Q: How can a small helical binder grip a surface where hydrophobic side chains lie among charged and polar ones? The target is an SRPBCC family protein from Pseudomonadota.

Target sequence: MSCDTAFIRVRRSADEVFAFMADPANMSLWSFGTWRTEIDSAGLVRGTSIKDGAETYVRVEAHPEQRLIDYHVGTTPGSLSARIFGRVTPEAVFGDGLGTGLALTVFRTAEMDDARWESLIAAHRVELDIVKSALETGHDHRNA

Starting minibinder, 63 residues: SNKELKKEFIKLIKFILKYNGSDDVVKKAMKIHAKAFFKYHSDDDDDDDDELEDLMDLIDDFD

A: It has to cover nonpolar surface without stranding charges away from water, and the starting design has no reliably predicted way of doing so. Nothing here is measured in a lab: the structures are computed, and each effect is judged from the predicted interface.

Q: Round 1 puts Y19H in the binder's first helix and I32L in its second. What happens?

A: The modelled interaction gets weaker, so the start remains the working design, the one each round builds on. One ring shrinks and one aliphatic branch moves, but neither design docks clearly enough to show why that matters.

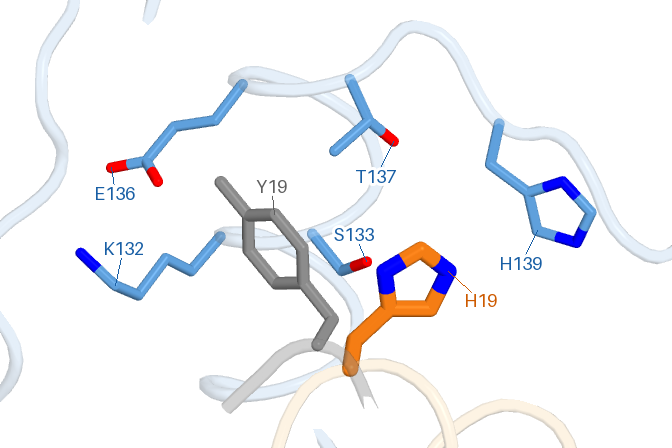
Y19H, with the old side chain gray, the new one orange, and target residues including S133, E136 and T137 blue. The close-ups each come from a single predicted structure, whose polar contacts are dashed; only those that persist from model to model count as bonds in the text.

Q: What about F9L, L12G and I16M, all in helix 1?

A: They are predicted to impair binding and are dropped. There are no dependable contacts to compare, though glycine removes a side chain and may loosen the helix.

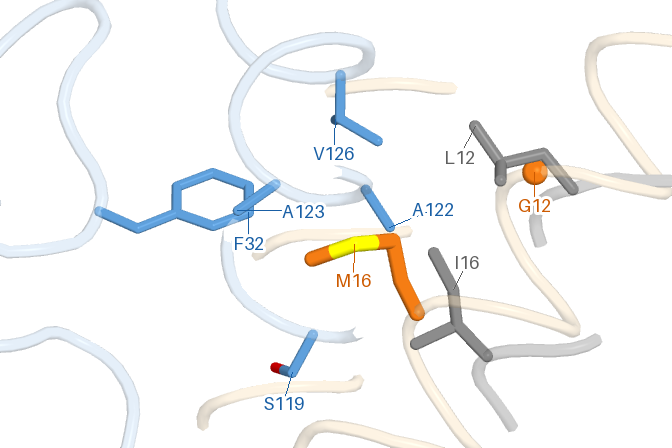
I16M and L12G, with target F32, A122, A123 and V126.

Q: Round 3 pairs F9V with L12F. How does that fare?

A: The pair is predicted to be deleterious and is not kept. It effectively moves an aromatic ring about one turn along helix 1, but the placement on the target stays too uncertain to explain the loss.

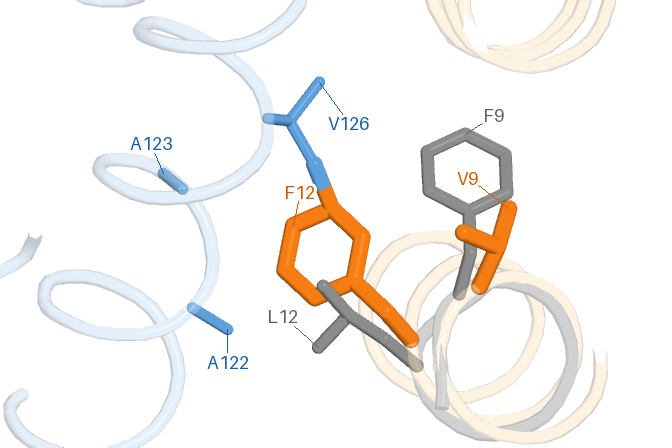
L12F and F9V, with target A122, A123 and V126.

Q: And K11L, L12K and Y19Q, in the same helix?

A: The modelled interaction weakens, leaving the working design unchanged. Swapping leucine and lysine could interrupt the helix's hydrophobic face, an inference from sequence alone.

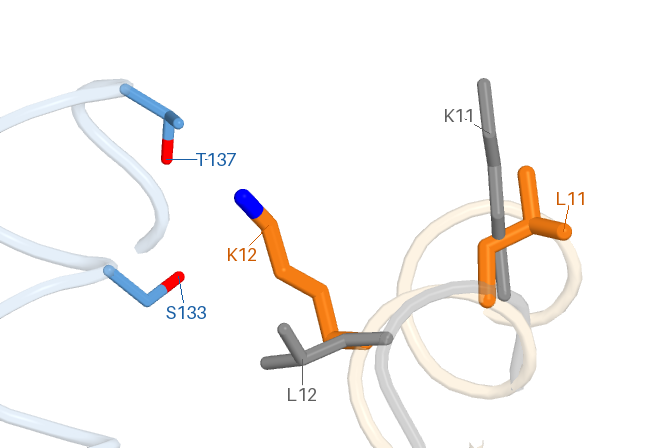
L12K and K11L, with target S133 and T137.

Q: Round 5 combines L5Q and I16R in helix 1 with H33Y in helix 2. What is the effect?

A: It is predicted to be about neutral, and the start stays. Two hydrophobic side chains turn polar or charged and a ring grows, yet no definite binding mode emerges.

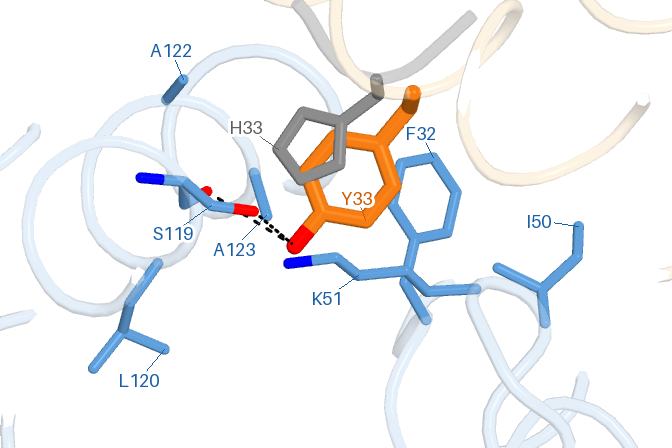
H33Y, with target F32, K51, S119 and A123.

Q: What do L12Q and I16V do alongside F37Y in helix 2?

A: They are predicted to impair binding and are set aside. Contacts offer no explanation, but every set replacing binder L12 has lost ground, which suggests that leucine is useful there.

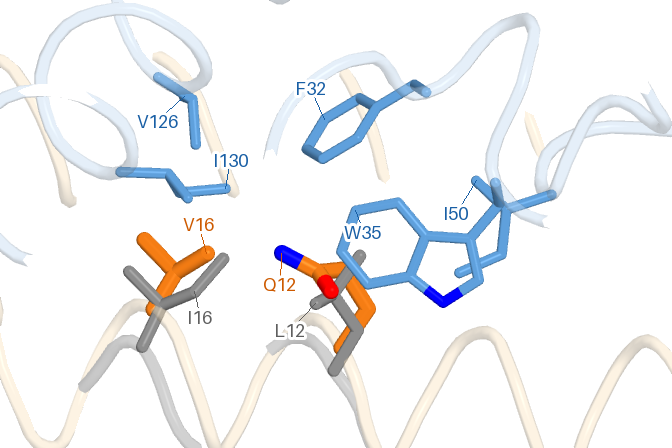
L12Q and I16V, with target W35, V126 and I130.

Q: Round 7 changes only helix 2, with A29S, F37Y and Y40K. What follows?

A: A weaker modelled interaction, so none is kept. Each substitution adds polarity, which might make this helix costlier to bury, although there is no trustworthy complex to check that against.

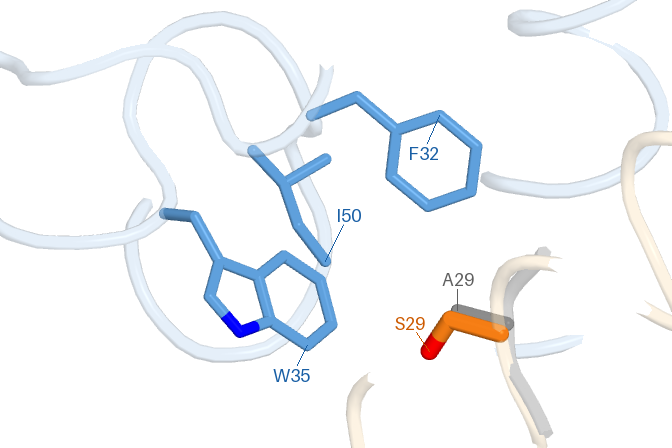
A29S, with target F32, W35 and I50.

Q: How about E8I and I16V in helix 1, with Y40F in helix 2?

A: The modelled interaction gets stronger, and this becomes the working design. The binder now has a well-defined position. Its V16 rests against target D129 and I130, its F40 lies on the target loop of K51, D52 and G53, and its I8 just grazes target H141 and A144.

Shedding a charge and a hydroxyl plausibly makes this face easier to bury. No single substitution can take the credit, and I16V also appears in the losing set of round 6.

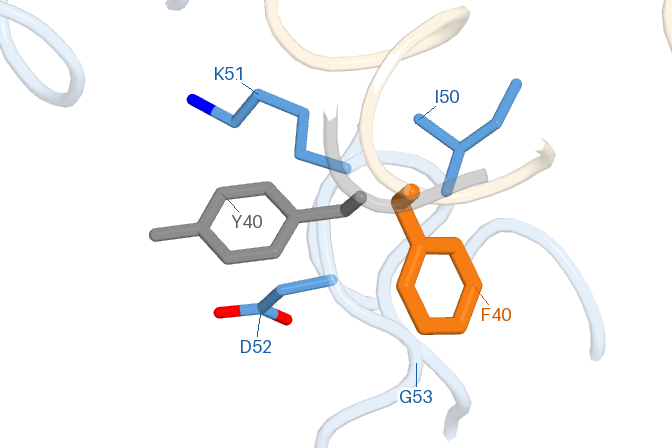
Y40F, with target I50, K51, D52 and G53.

Q: Round 9 places N20E at the end of helix 1, and V25E and V26S early in helix 2. What is the result?

A: The set is predicted to be strongly deleterious and is discarded. In the working design, N20 hydrogen-bonds to the backbone of target D129, while V25 and V26 brush target R125 and D129, respectively. The variant no longer docks convincingly. Glutamate lacks asparagine's hydrogen-bond donor and would bring negative charge next to an aspartate, making N20E a reasonable suspect.

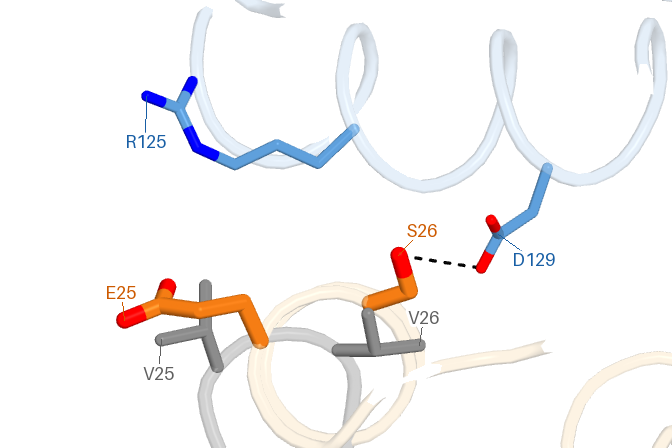
V26S and V25E, with target R125 and D129.

Q: What if N20E comes with A36D in helix 2 and D61N in helix 3?

A: The modelled interaction gets much weaker, and the working design stands. Beforehand, binder A36 lightly touches target K51, and binder D61 has no consistent partner on the target. Afterwards, the whole placement is uncertain. A second large loss with N20E adds to the suspicion that the bond to target D129 matters, though a charge at position 36 may also be costly.

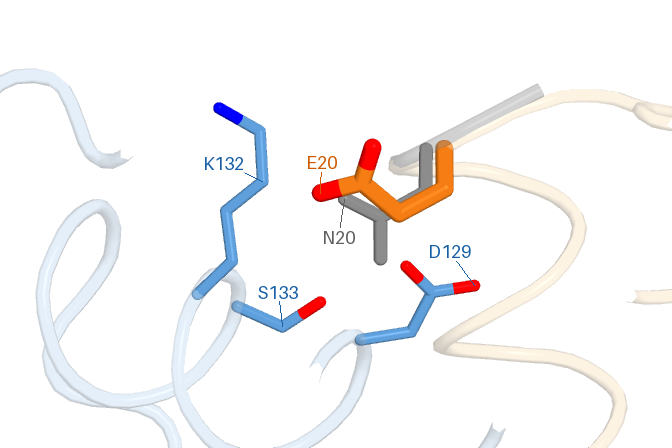
N20E, with target D129, K132 and S133.

Q: Round 11 introduces leucines across the first two helices: F15L, H33L and F37L. How do they do?

A: They are predicted to impair binding severely and are not retained. Binder F15 had covered target S133, T137 and H139, and binder F37 had leaned on target I50. Binder H33 had nestled among target F32, K51, A122 and A123, hydrogen-bonding to the A123 backbone. No clear arrangement survives, so hydrophobicity without a matching shape seems insufficient at one or more of these positions.

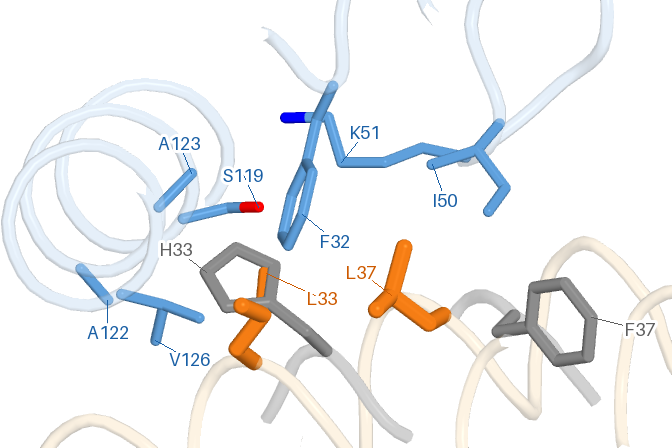
H33L and F37L, with target F32, I50, K51 and A123.

Q: And F15Q, with M30Q and F37I in helix 2?

A: The modelled interaction is far weaker, so these go no further. Binder M30 had rested on target V126, and the variant has no reliable contacts. Glutamines at 15 and 30 put polar amides where nonpolar side chains covered the target, a likely cost that cannot be separated from reshaping position 37.

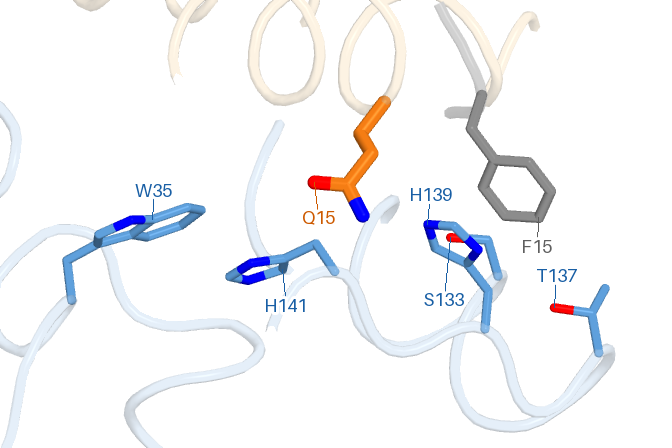
F15Q, with target S133, T137 and H139.

Q: Round 13 has F15N, A29I and H33S. What is predicted?

A: A strongly deleterious effect, so the working design holds. Binder A29 sits against target A122, where isoleucine may be too bulky, and serine would fill less of the space around position 33. The variant's docking is too uncertain to confirm either idea. Every set replacing binder F15 has fared badly, suggesting that its ring matters, though it has not been changed alone.

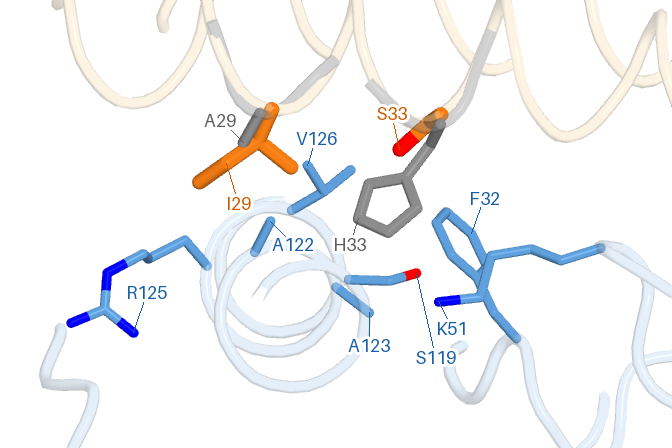
H33S and A29I, with target F32, A122, A123 and V126.

Q: What comes of L5E in helix 1 with V25E in helix 2?

A: The pair is predicted to improve binding greatly, and both enter the working design. Binder L5 and V25 had only skimmed target R36 and R125. Now E5 forms a salt bridge with R36 and a hydrogen bond to target W35, while E25 lies along R125 and pairs with its charge. Binder I8 also settles on target W35, and binder V26 on target R125 and V126, although binder H41 loses a hydrogen bond to the backbone of target I50.

Giving each arginine an acidic partner probably explains the gain. V25E is also part of round 9, so that loss more likely reflects its companions.

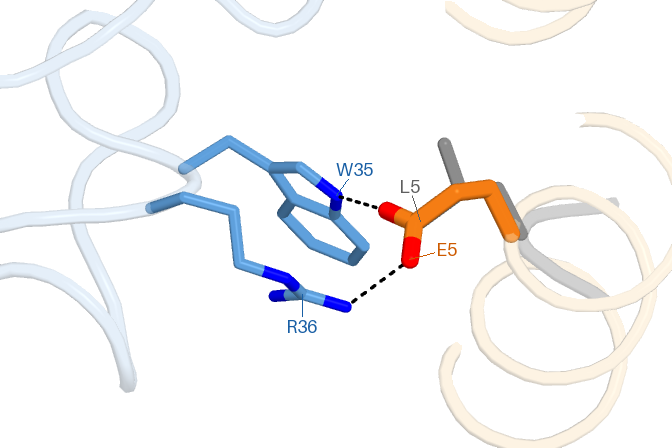
L5E, with target W35 and R36.

Q: Round 15 brings Y19T in helix 1, with H33V and F37V in helix 2. What happens?

A: They are predicted to be beneficial, and all three carry forward. Binder Y19 had lain over target S133, E136 and T137, hydrogen-bonding to E136. T19 bonds to S133 instead and still touches T137. Binder V33 gives up histidine's backbone hydrogen bond, by this stage to target S119, but adds target K51 and A122 to its contacts with F32 and A123. Binder V37 keeps target I50 and trades W35 for K51.

Elsewhere, binder F9 gains target F32, binder N20 gains target K132 and a hydrogen bond to S133, and binder V26 leaves target V126. Smaller side chains may let the helices seat better. Size alone is an incomplete explanation, since serine at 33 and leucine or isoleucine at 37 appear in losing sets, albeit ones that also remove F15.

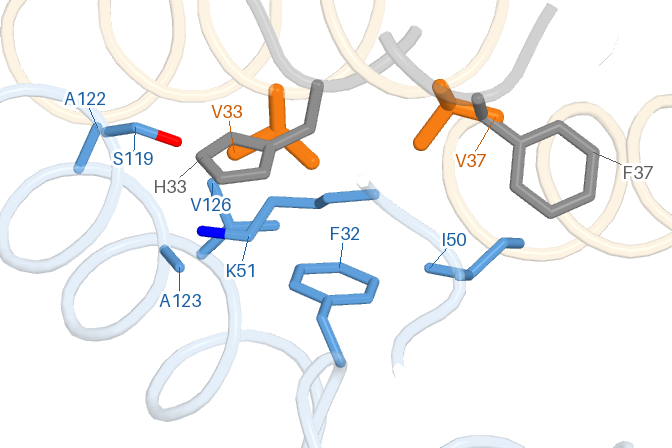
H33V and F37V, with target F32, I50, K51, A122 and A123.

Q: What about F9I and I13R in helix 1, with F40R in helix 2?

A: The modelled interaction becomes much weaker, and the set is dropped. Binder F9 had pressed against target F32 and I50, binder I13 had just reached target V126, and binder F40 had covered target K51 to G53. The variant has no dependable placement. Losing two rings could strip away packing, while the arginines would bring positive charge near the target's nonpolar V126 and positive K51.

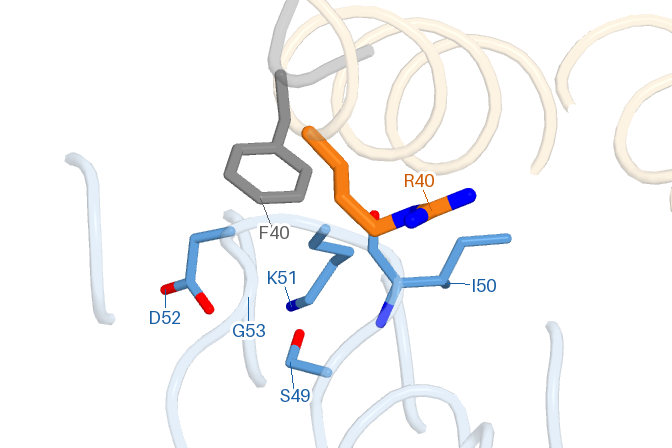
F40R, with target I50, K51, D52 and G53.

Q: Which design comes out best overall?

A: The one from round 15, carrying L5E, E8I, I16V, Y19T, V25E, H33V, F37V and Y40F. Its interface is confidently predicted, and its modelled interaction is far stronger than the start's.

Final sequence: SNKEEKKIFIKLIKFVLKTNGSDDEVKKAMKIVAKAVFKFHSDDDDDDDDELEDLMDLIDDFD

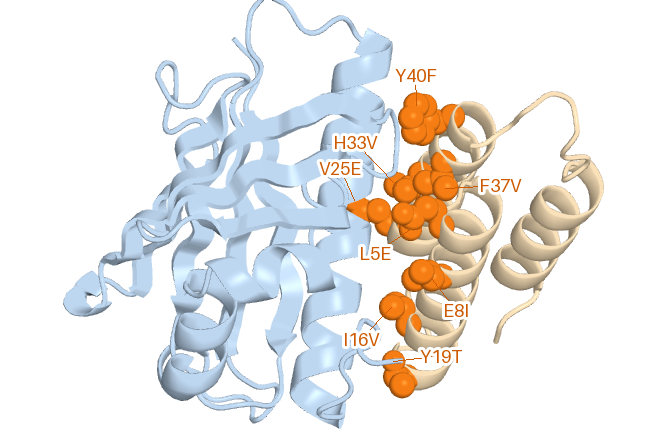
The final complex, with the target pale blue, the binder pale orange, and side chains that differ from the start as orange spheres.

Q: So what does this target want from a binder?

A: The predictions favor two helices with a hydrophobic face and matched polar groups around it. On helix 1, I8, F9, L12 and V16 cover target F32, W35, I50 and I130, while aromatic F15 lies over target S133, T137 and H139. On helix 2, compact A29, V33 and V37 fit against target A122, A123, I50 and K51, M30 meets target V126, and F40 covers the target's K51 to G53 loop.

Around that face, they favor glutamates at binder positions 5 and 25 for target R36 and R125, and neutral hydrogen-bonding T19, N20 and S22 for target S133 and D129.

Because the substitutions come in groups, the cautions are tentative: the predictions argue against replacing binder L12, removing the rings at 9 and 15, placing an acid at 20, or putting a positive charge at 40.